Sequential substitutions in a 63-residue minibinder against an AAA+ ATPase domain-containing protein

The target was an AAA+ ATPase domain-containing protein from the Fusarium incarnatum-equiseti species complex.

Target sequence: MGELRPGPIIHINGHPGVGKSTIAKRLTELFPHLMLVHDKLFTDLTDALVPRDTEDYFKVCDNFVAASFQPIQYSEETFDLGYIFTDFMPNDEQGRVSMREYIREAAIPDDRQREFIAFTLICEEQENVRRLIFPERQQSGKLTDPEVLRDERTKDCQHDYLGDCHHIIDVTHLEVDAAALAIARRVGLQLG

Starting binder sequence: MKLREIMKSKSKLGNTYILYLNDKGNYEYYKEKDGKRELLYVERSPYAIFRKSPMFADAFFGD

Predicted starting complex, target first:
Amino acid sequence: MGELRPGPIIHINGHPGVGKSTIAKRLTELFPHLMLVHDKLFTDLTDALVPRDTEDYFKVCDNFVAASFQPIQYSEETFDLGYIFTDFMPNDEQGRVSMREYIREAAIPDDRQREFIAFTLICEEQENVRRLIFPERQQSGKLTDPEVLRDERTKDCQHDYLGDCHHIIDVTHLEVDAAALAIARRVGLQLG
Amino acid sequence: MKLREIMKSKSKLGNTYILYLNDKGNYEYYKEKDGKRELLYVERSPYAIFRKSPMFADAFFGD
Repeated sequence: MGELRPGPIIHINGHPGVGKSTIAKRLTELFPHLMLVHDKLFTDLTDALVPRDTEDYFKVCDNFVAASFQPIQYSEETFDLGYIFTDFMPNDEQGRVSMREYIREAAIPDDRQREFIAFTLICEEQENVRRLIFPERQQSGKLTDPEVLRDERTKDCQHDYLGDCHHIIDVTHLEVDAAALAIARRVGLQLG
Repeated sequence: MKLREIMKSKSKLGNTYILYLNDKGNYEYYKEKDGKRELLYVERSPYAIFRKSPMFADAFFGD
């Protein structure tokens, strides 16, 4: 292997409370060339401009998401950087459309295609509930209702829309560092 | 039928949005405006609601 390759695009999915954001942030601490594009960044920017119940809210938000790919795709300085997106995508048609857009954006331009690698973090119900009810989540306005979580876990099975580029990591018994390193191994990254 | 309140928030336009879970396992989404309550959506999953109204989308994202 003697070819230079651009950094990957990494997508981390999972039910509320599994630790997506914490693990993603730890990944950027362990591997400084990884940039975290937290999904809340786009809603925070949109919130600064228009109230949430504005008719065009989603269109404004989508425009910011689309614009964010410009430097990822075309800036010379970002060639070696990797990008982590966090999300919760239900197993439905809209979720599949959204994932296909990530895959399409990673492949632009033709001469600078980035590998797209997706992860679903899973957690046994009891541990997921334990993590869900952490006080800091309630203080941040996150979901903390165990009945809603349990209900959603039975309705939303694991996505299979990605085929070979999709990995499942059980984080039930993994501390944050171990979960981050498990993702890193699948991406081909090592500490050093 | 009893409604269990899951989430409630007021927009900067002065509208209040409330997400309930009903006894049949469906989520009911209401808007209160000038003292009047309007049922906007009934869905099996809050995500079907969040695709139409982003008031509570953050509750599920980012962690």

All structures and outcomes below are computed, not measured: they are in silico predictions of binding, taken from how a model scored each interface.

Mutant 1. The first mutant carried a single substitution, Ser11Arg, on the binder's first strand. In the starting design, Ser11 hydrogen-bonded to the target's Asp53. The substitution was predicted to diminish binding, and the starting design was kept. The model did not settle on a reliable placement for this mutant, so the contacts of Arg11 cannot be read. A likely reason is that the small polar serine already suited Asp53, and a long charged side chain did not replace it well.

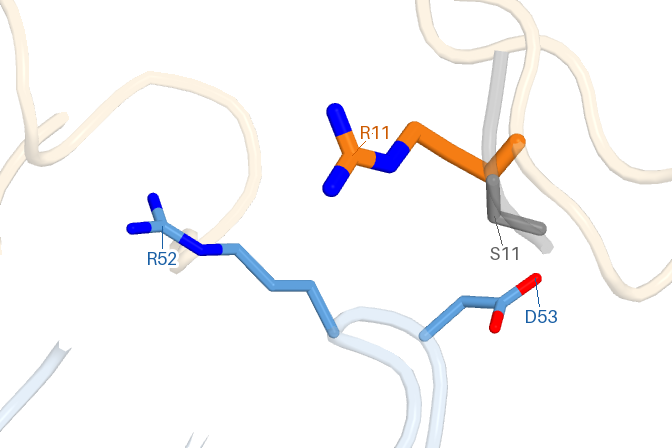
Close-up of Ser11Arg with the target's Arg52 and Asp53, showing the old side chain in gray, the new one in orange and the target's residues in blue. These views use one predicted model apiece and draw its polar contacts as dashes; the discussion ignores those that don't recur across predictions.

Mutant 2. Tyr27Arg changed the third strand of the binder. Tyr27 packed against the target's Val148 and hydrogen-bonded to its Asp151, combining an aromatic face with a polar group. The substitution was predicted to be severely harmful, and the starting design again remained the best design so far. No trustworthy pose was obtained for Arg27. Arginine could in principle pair with Asp151, so the loss of the aromatic surface against Val148 is the more plausible cause.

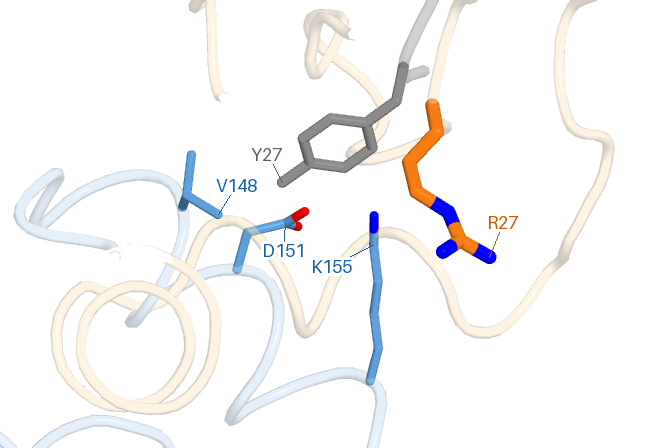
Close-up of Tyr27Arg, laid onto the earlier design's pose, with the target's Val148, Asp151 and Lys155.

Mutant 3. Three loop substitutions were combined: Leu13Pro, Arg44Ala and Met55Gln. Leu13 packed on the target's Pro51 and Asp53. Arg44 made a hydrogen bond to the target's Lys155 through its backbone, while its side chain brought a like charge close to that lysine. Met55 packed on the target's Arg52. Together the substitutions were predicted to diminish binding greatly, and none was carried forward. The new interface was not modelled with confidence. Loss of nonpolar surface at positions 13 and 55 may have contributed, but the mutant cannot show which substitution mattered most.

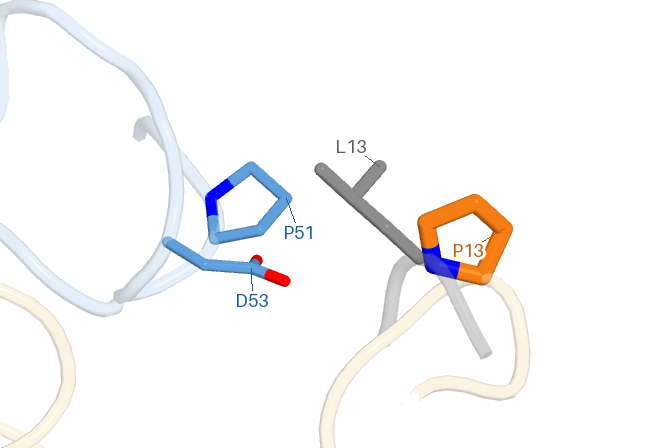
Close-up of Leu13Pro, laid onto the earlier design's pose, with the target's Pro51 and Asp53.

Mutant 4. Leu13Phe, Lys52Glu and Pro54Asp were introduced together. Leu13 had the contacts described above, and Lys52, on the first helix, only grazed the target's Phe58. Pro54, in the following loop, packed on the target's Arg52, Tyr57 and Phe58 and made a backbone hydrogen bond to Arg52. A large loss of binding was predicted, so the starting design stayed in place. The mutant's contacts could not be assigned reliably. Replacing nonpolar Pro54 with a charged aspartate beside two aromatic target residues is a possible cause, although the other two substitutions cannot be excluded.

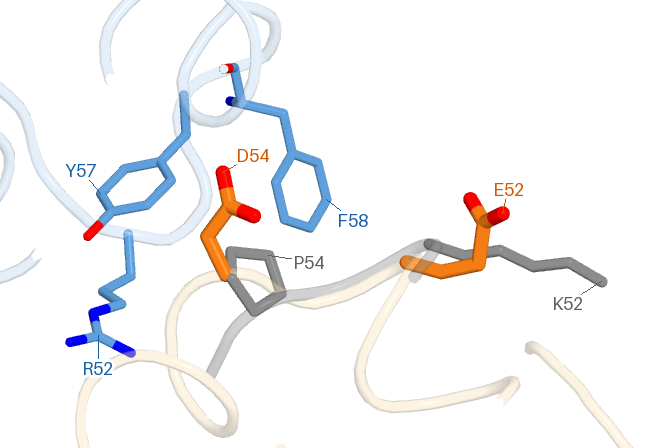
Close-up of Pro54Asp and Lys52Glu, laid onto the earlier design's pose, with the target's Arg52, Tyr57 and Phe58.

Mutant 5. Leu13Arg was tested alone. As before, the leucine it replaced packed on the target's Pro51 and Asp53. This substitution was predicted to boost binding, and the mutant became the best design so far. Arg13 still packed on Pro51, and it gained a salt bridge with Asp53 and a hydrogen bond to the target's Thr54. Elsewhere, the binder's Tyr47 gained packing on the target's Asp156, while Arg4 lost packing on Glu147 and Lys12 lost packing on Pro51. The opposite charges of Arg13 and Asp53 probably account for much of the gain.

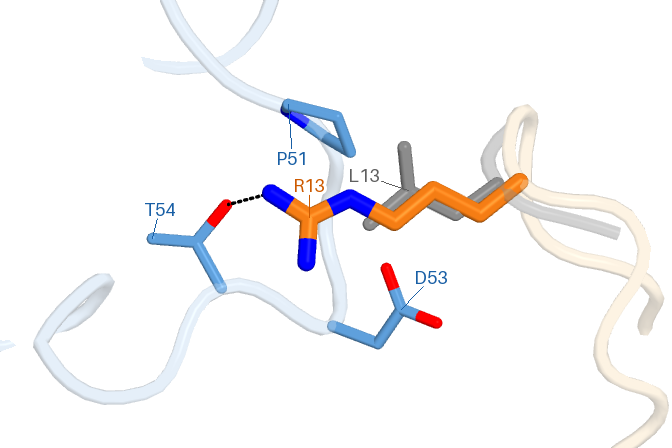
Close-up of Leu13Arg with the target's Pro51, Asp53 and Thr54.

Mutant 6. Onto the Arg13 design, Leu39Lys and Ala59Phe were added. Leu39, on the fourth strand, had no lasting contact with the target. Ala59, on the second helix, packed on the target's Leu143 and shared a backbone-to-backbone hydrogen bond with it. The pair was predicted to be harmless, with binding essentially unchanged, and the Arg13 design was retained. Lys39 still found no stable partner. Phe59 packed on the target's Lys142 and Leu143, but its backbone hydrogen bond disappeared, as did one between the binder's Asp63 and the target's Gly19. The added aromatic surface may have been offset by these losses.

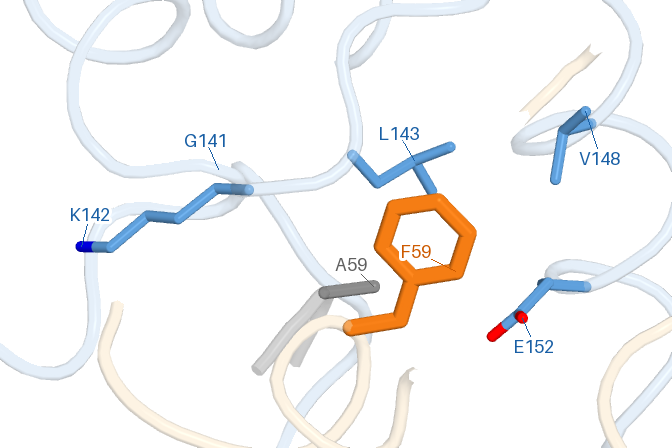
Close-up of Ala59Phe with the target's Gly141, Lys142, Leu143, Val148 and Glu152.

Mutant 7. Lys52Val and Phe60Tyr were both placed on the first two helices of the binder. Lys52 had no steady target contact at this stage, whereas Phe60 packed on the target's Pro16, Phe88 and Glu152. Binding was predicted to be diminished by a wide margin, and neither substitution was kept. The model gave no dependable view of the new contacts. Tyrosine adds a polar hydroxyl group to a ring that sat largely among nonpolar neighbors, which may have been costly, but the effect of Lys52Val was not isolated.

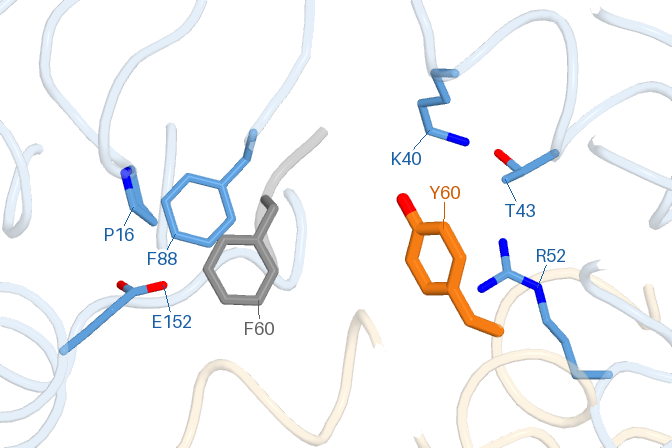
Close-up of Phe60Tyr, laid onto the earlier design's pose, with the target's Pro16, Lys40, Thr43, Arg52, Phe88 and Glu152.

Mutant 8. Met7Phe on the first strand was combined with Arg51Glu on the first helix. Met7 lay at the edge of contact with the target's Gly141. Arg51 formed a salt bridge with the target's Asp92, and it both packed on and hydrogen-bonded to Gln94. The double mutant was predicted to be very harmful, leaving the Arg13 design as the best design so far. Its interface was too uncertain to interpret in detail. Glu51 would put a negative charge where Arg51 had paired with Asp92, a likely source of repulsion, though Met7Phe may also have contributed.

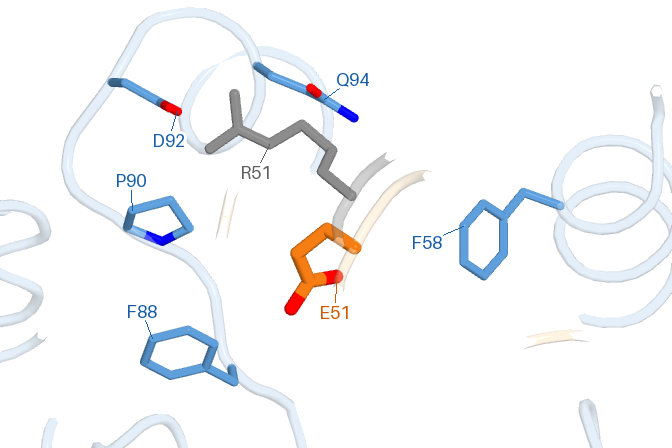
Close-up of Arg51Glu, laid onto the earlier design's pose, with the target's Phe58, Phe88, Pro90, Asp92 and Gln94.

Mutant 9. Leu21Arg on the second strand and Ala59Trp on the second helix came next. Leu21 packed on the target's Glu147, and Ala59 packed on Leu143 while sharing a backbone hydrogen bond with it. The two substitutions together were predicted to be helpful, and both were carried forward. Arg21 kept its packing on Glu147 and added salt bridges with Glu147 and Asp151. Trp59 packed on Lys142 and Leu143 and retained the backbone hydrogen bond. Among the side effects, the binder's Asp58 came close to the like-charged Asp44 and Asp47 of the target, and Phe60 lost its packing on Pro16. New charge pairing and a larger aromatic surface are both reasonable explanations, but their shares cannot be separated.

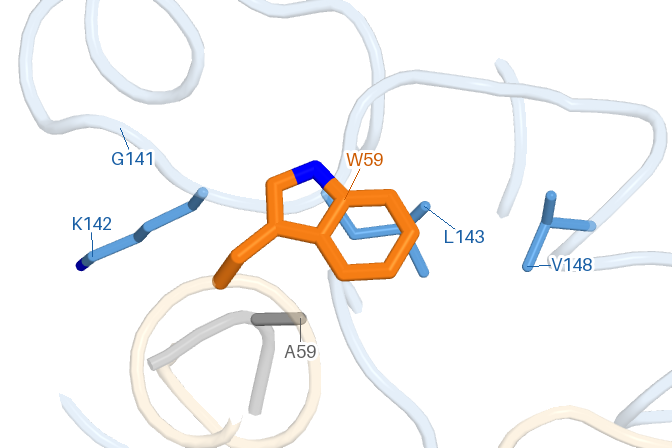
Close-up of Ala59Trp with the target's Gly141, Lys142, Leu143 and Val148.

Mutant 10. Pro46Ala, Tyr47His and Ser53His were added around the first helix. Pro46 packed on the target's Glu152. Tyr47 packed on Phe88 and Pro90 and made a backbone hydrogen bond to Glu152, while Ser53 was only marginally near Phe58. The triple mutant was predicted to boost binding and became the best design so far. Ala46 now made a backbone hydrogen bond to Glu152. His47 kept the earlier contacts of Tyr47, packed on Lys155 as well, and added a side-chain hydrogen bond to Glu152; His53 remained peripheral, near Asp53 and Phe58. The extra polar contacts with Glu152 may explain the gain, but no single substitution can be credited.

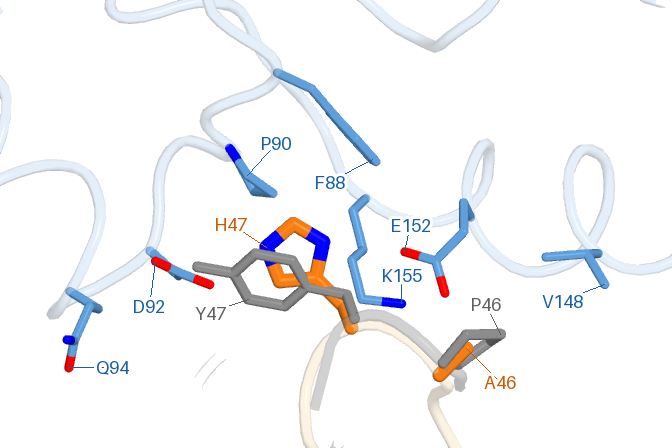
Close-up of Tyr47His and Pro46Ala with the target's Phe88, Pro90, Asp92, Gln94, Val148, Glu152 and Lys155.

Mutant 11. Met55Gln, previously seen only in combination, was tested alone. Met55 packed on the target's Arg52. The substitution was predicted to diminish binding, so Met55 was retained. Gln55 made only marginal contact with Arg52 and Asp53. The more polar glutamine probably gave up useful nonpolar packing without gaining a firm polar partner.

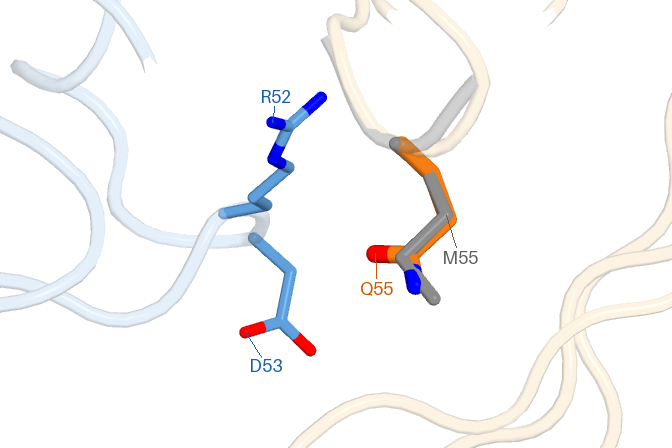
Close-up of Met55Gln with the target's Arg52 and Asp53.

Mutant 12. Ala46His altered the start of the first helix, where Ala46 made a backbone hydrogen bond to the target's Glu152. It was predicted to be strongly harmful, and Ala46 stayed. His46 hydrogen-bonded to Glu152 through its side chain and packed on it, yet the backbone hydrogen bonds of both residue 46 and its neighbor His47 to Glu152 were lost, as was the packing of His47 on Pro90. A new salt bridge between the binder's Asp63 and the target's Lys142 did not compensate. The bulk of histidine probably disturbed an arrangement that small alanine allowed.

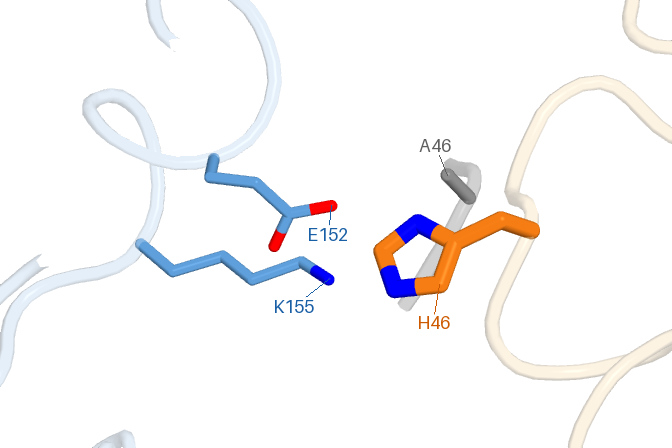
Close-up of Ala46His with the target's Glu152 and Lys155.

Mutant 13. Arg13Leu and Trp59Asp were combined, the first restoring the original leucine. Arg13 packed on Pro51, formed a salt bridge with Asp53 and hydrogen-bonded to Thr54. Trp59 packed on Lys142 and Leu143 and shared the backbone hydrogen bond with Leu143. Diminished binding was predicted, and neither substitution was adopted. Leu13 packed on Pro51 and Asp53 but had no charge to pair with the aspartate. Asp59 kept only the backbone hydrogen bond. Loss of the salt bridge and of the aromatic packing both fit the result, in unknown proportions.

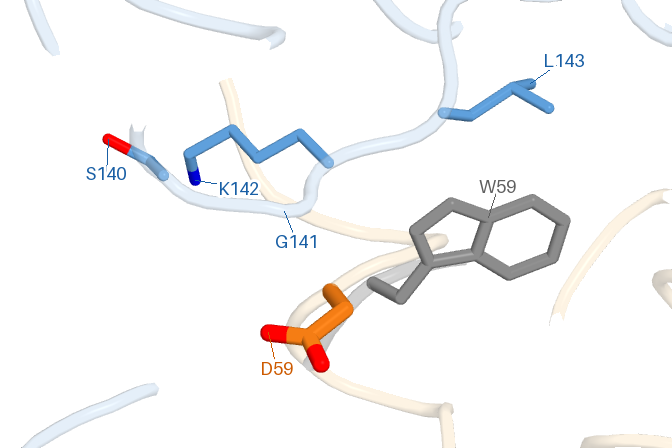
Close-up of Trp59Asp with the target's Ser140, Gly141, Lys142 and Leu143.

Mutant 14. Arg21Ala, Lys52Asn and Asp63Pro were introduced together. Arg21 packed on Glu147 and formed salt bridges with Glu147 and Asp151, while Lys52 barely reached Phe58. Asp63, near the binder's end, packed on the target's Ser21, hydrogen-bonded to the backbone of Lys20 and Ser21, and met Arg137 through both a salt bridge and a backbone hydrogen bond. The mutant was predicted to be severely harmful and was set aside. Ala21 had no stable contact, Asn52 stayed marginal, and Pro63 sat only loosely near Ser21, His38 and Lys142. Removing charged partners at positions 21 and 63 is the likeliest cause, although the two were not separated.

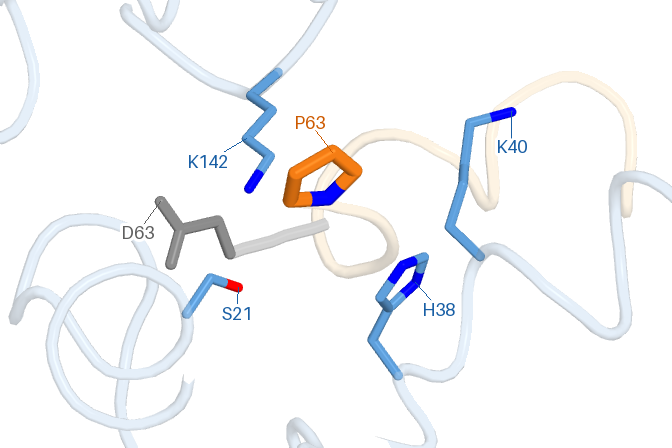
Close-up of Asp63Pro, with the old binder laid onto the new pose, showing the target's Ser21, His38, Lys40 and Lys142.

Mutant 15. Ser11Arg was tried again, now in the design carrying Arg13. Ser11 still hydrogen-bonded to the target's Asp53. The substitution was predicted to be highly harmful, and Ser11 was kept. Arg11 held no steady contact with the target, and the neighboring Arg13 lost its hydrogen bond to Thr54. The size and charge of a second arginine close to Arg13 may have been poorly tolerated here.

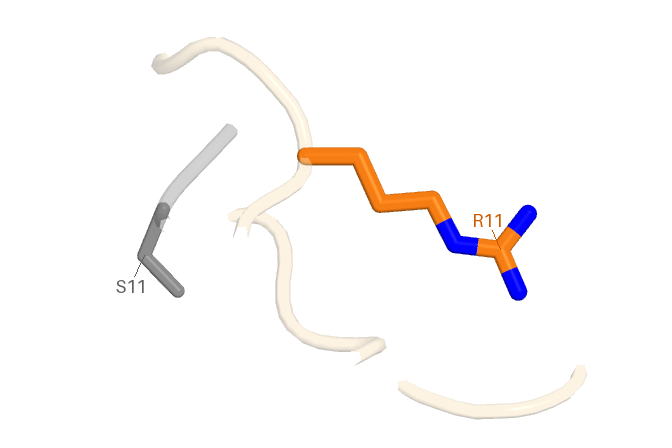
Close-up of Ser11Arg, with the old binder laid onto the new pose and no target residue close enough to be drawn.

Mutant 16. Phe61Met and Gly62Met changed adjacent residues near the end of the binder. Phe61 packed on the target's Phe88, and Gly62 only skimmed Arg137 and Lys142. Together they were predicted to diminish binding, and the best design so far was left unchanged. Met61 packed on Asp39 and Thr43 instead of Phe88, and Met62 packed on Lys40 and Lys142. Trp59 gained contacts with Lys142 and Val148, but Asp63 lost its hydrogen bond to the backbone of Ser21 and its own backbone hydrogen bond to Arg137. Exchanging an aromatic pairing for flexible nonpolar side chains beside polar residues may explain the loss, with the two substitutions unresolved.

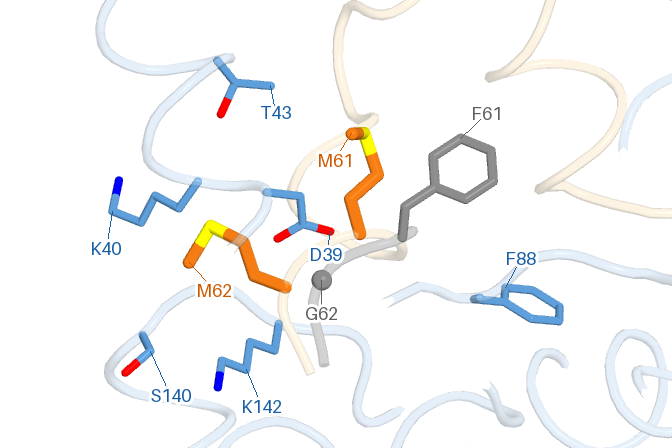
Close-up of Gly62Met and Phe61Met with the target's Asp39, Lys40, Thr43, Phe88, Ser140 and Lys142.

The best design overall was therefore mutant 10, which combined Leu13Arg, Leu21Arg, Pro46Ala, Tyr47His, Ser53His and Ala59Trp. It was predicted to bind far better than the starting design, with a confidently modelled interface.

Final binder sequence: MKLREIMKSKSKRGNTYILYRNDKGNYEYYKEKDGKRELLYVERSAHAIFRKHPMFADWFFGD

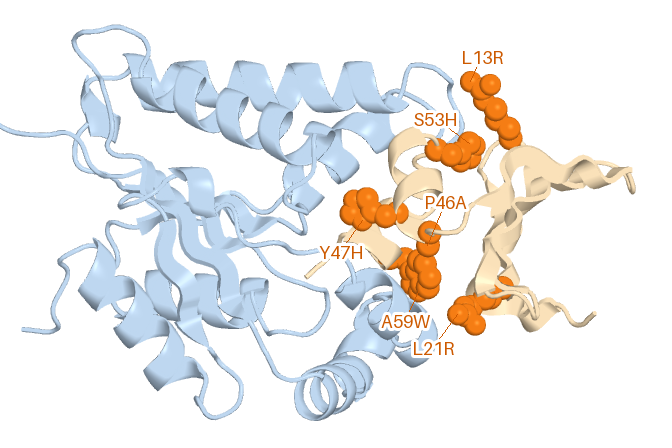
The whole final complex, with the target in pale blue, the binder in pale orange and the side chains that differ from the start as orange spheres.

What this target wants from a binder

The predictions favored positive charge opposite the target's acidic residues. Arginine at position 13, facing Asp53, had the clearest support because it was tested alone. Arg21, facing Glu147 and Asp151, and Arg51, facing Asp92, fit the same pattern, but their substitutions were tested only in combination. A positive charge was not enough by itself: Ser11, also beside Asp53, was better left small and polar, and Tyr27 was better left aromatic, against Val148 and Asp151.

Nonpolar and aromatic side chains appeared to suit other parts of the surface. Met55 was favored over glutamine against Arg52. Less certainly, Trp59 suited Lys142 and Leu143, Phe60 and Phe61 suited the region around Phe88, and Pro54 suited Arg52, Tyr57 and Phe58. Near Glu152, a small alanine at position 46 was preferred to histidine, while His47 arrived as part of a helpful group. Asp63 seemed worth keeping for its contacts with Lys20, Ser21 and Arg137.

The predictions advise against adding bulk at position 46 or arginine at position 11. They also caution, with less certainty, against negative charge at position 51 and the loss of charged partners at positions 21 and 63.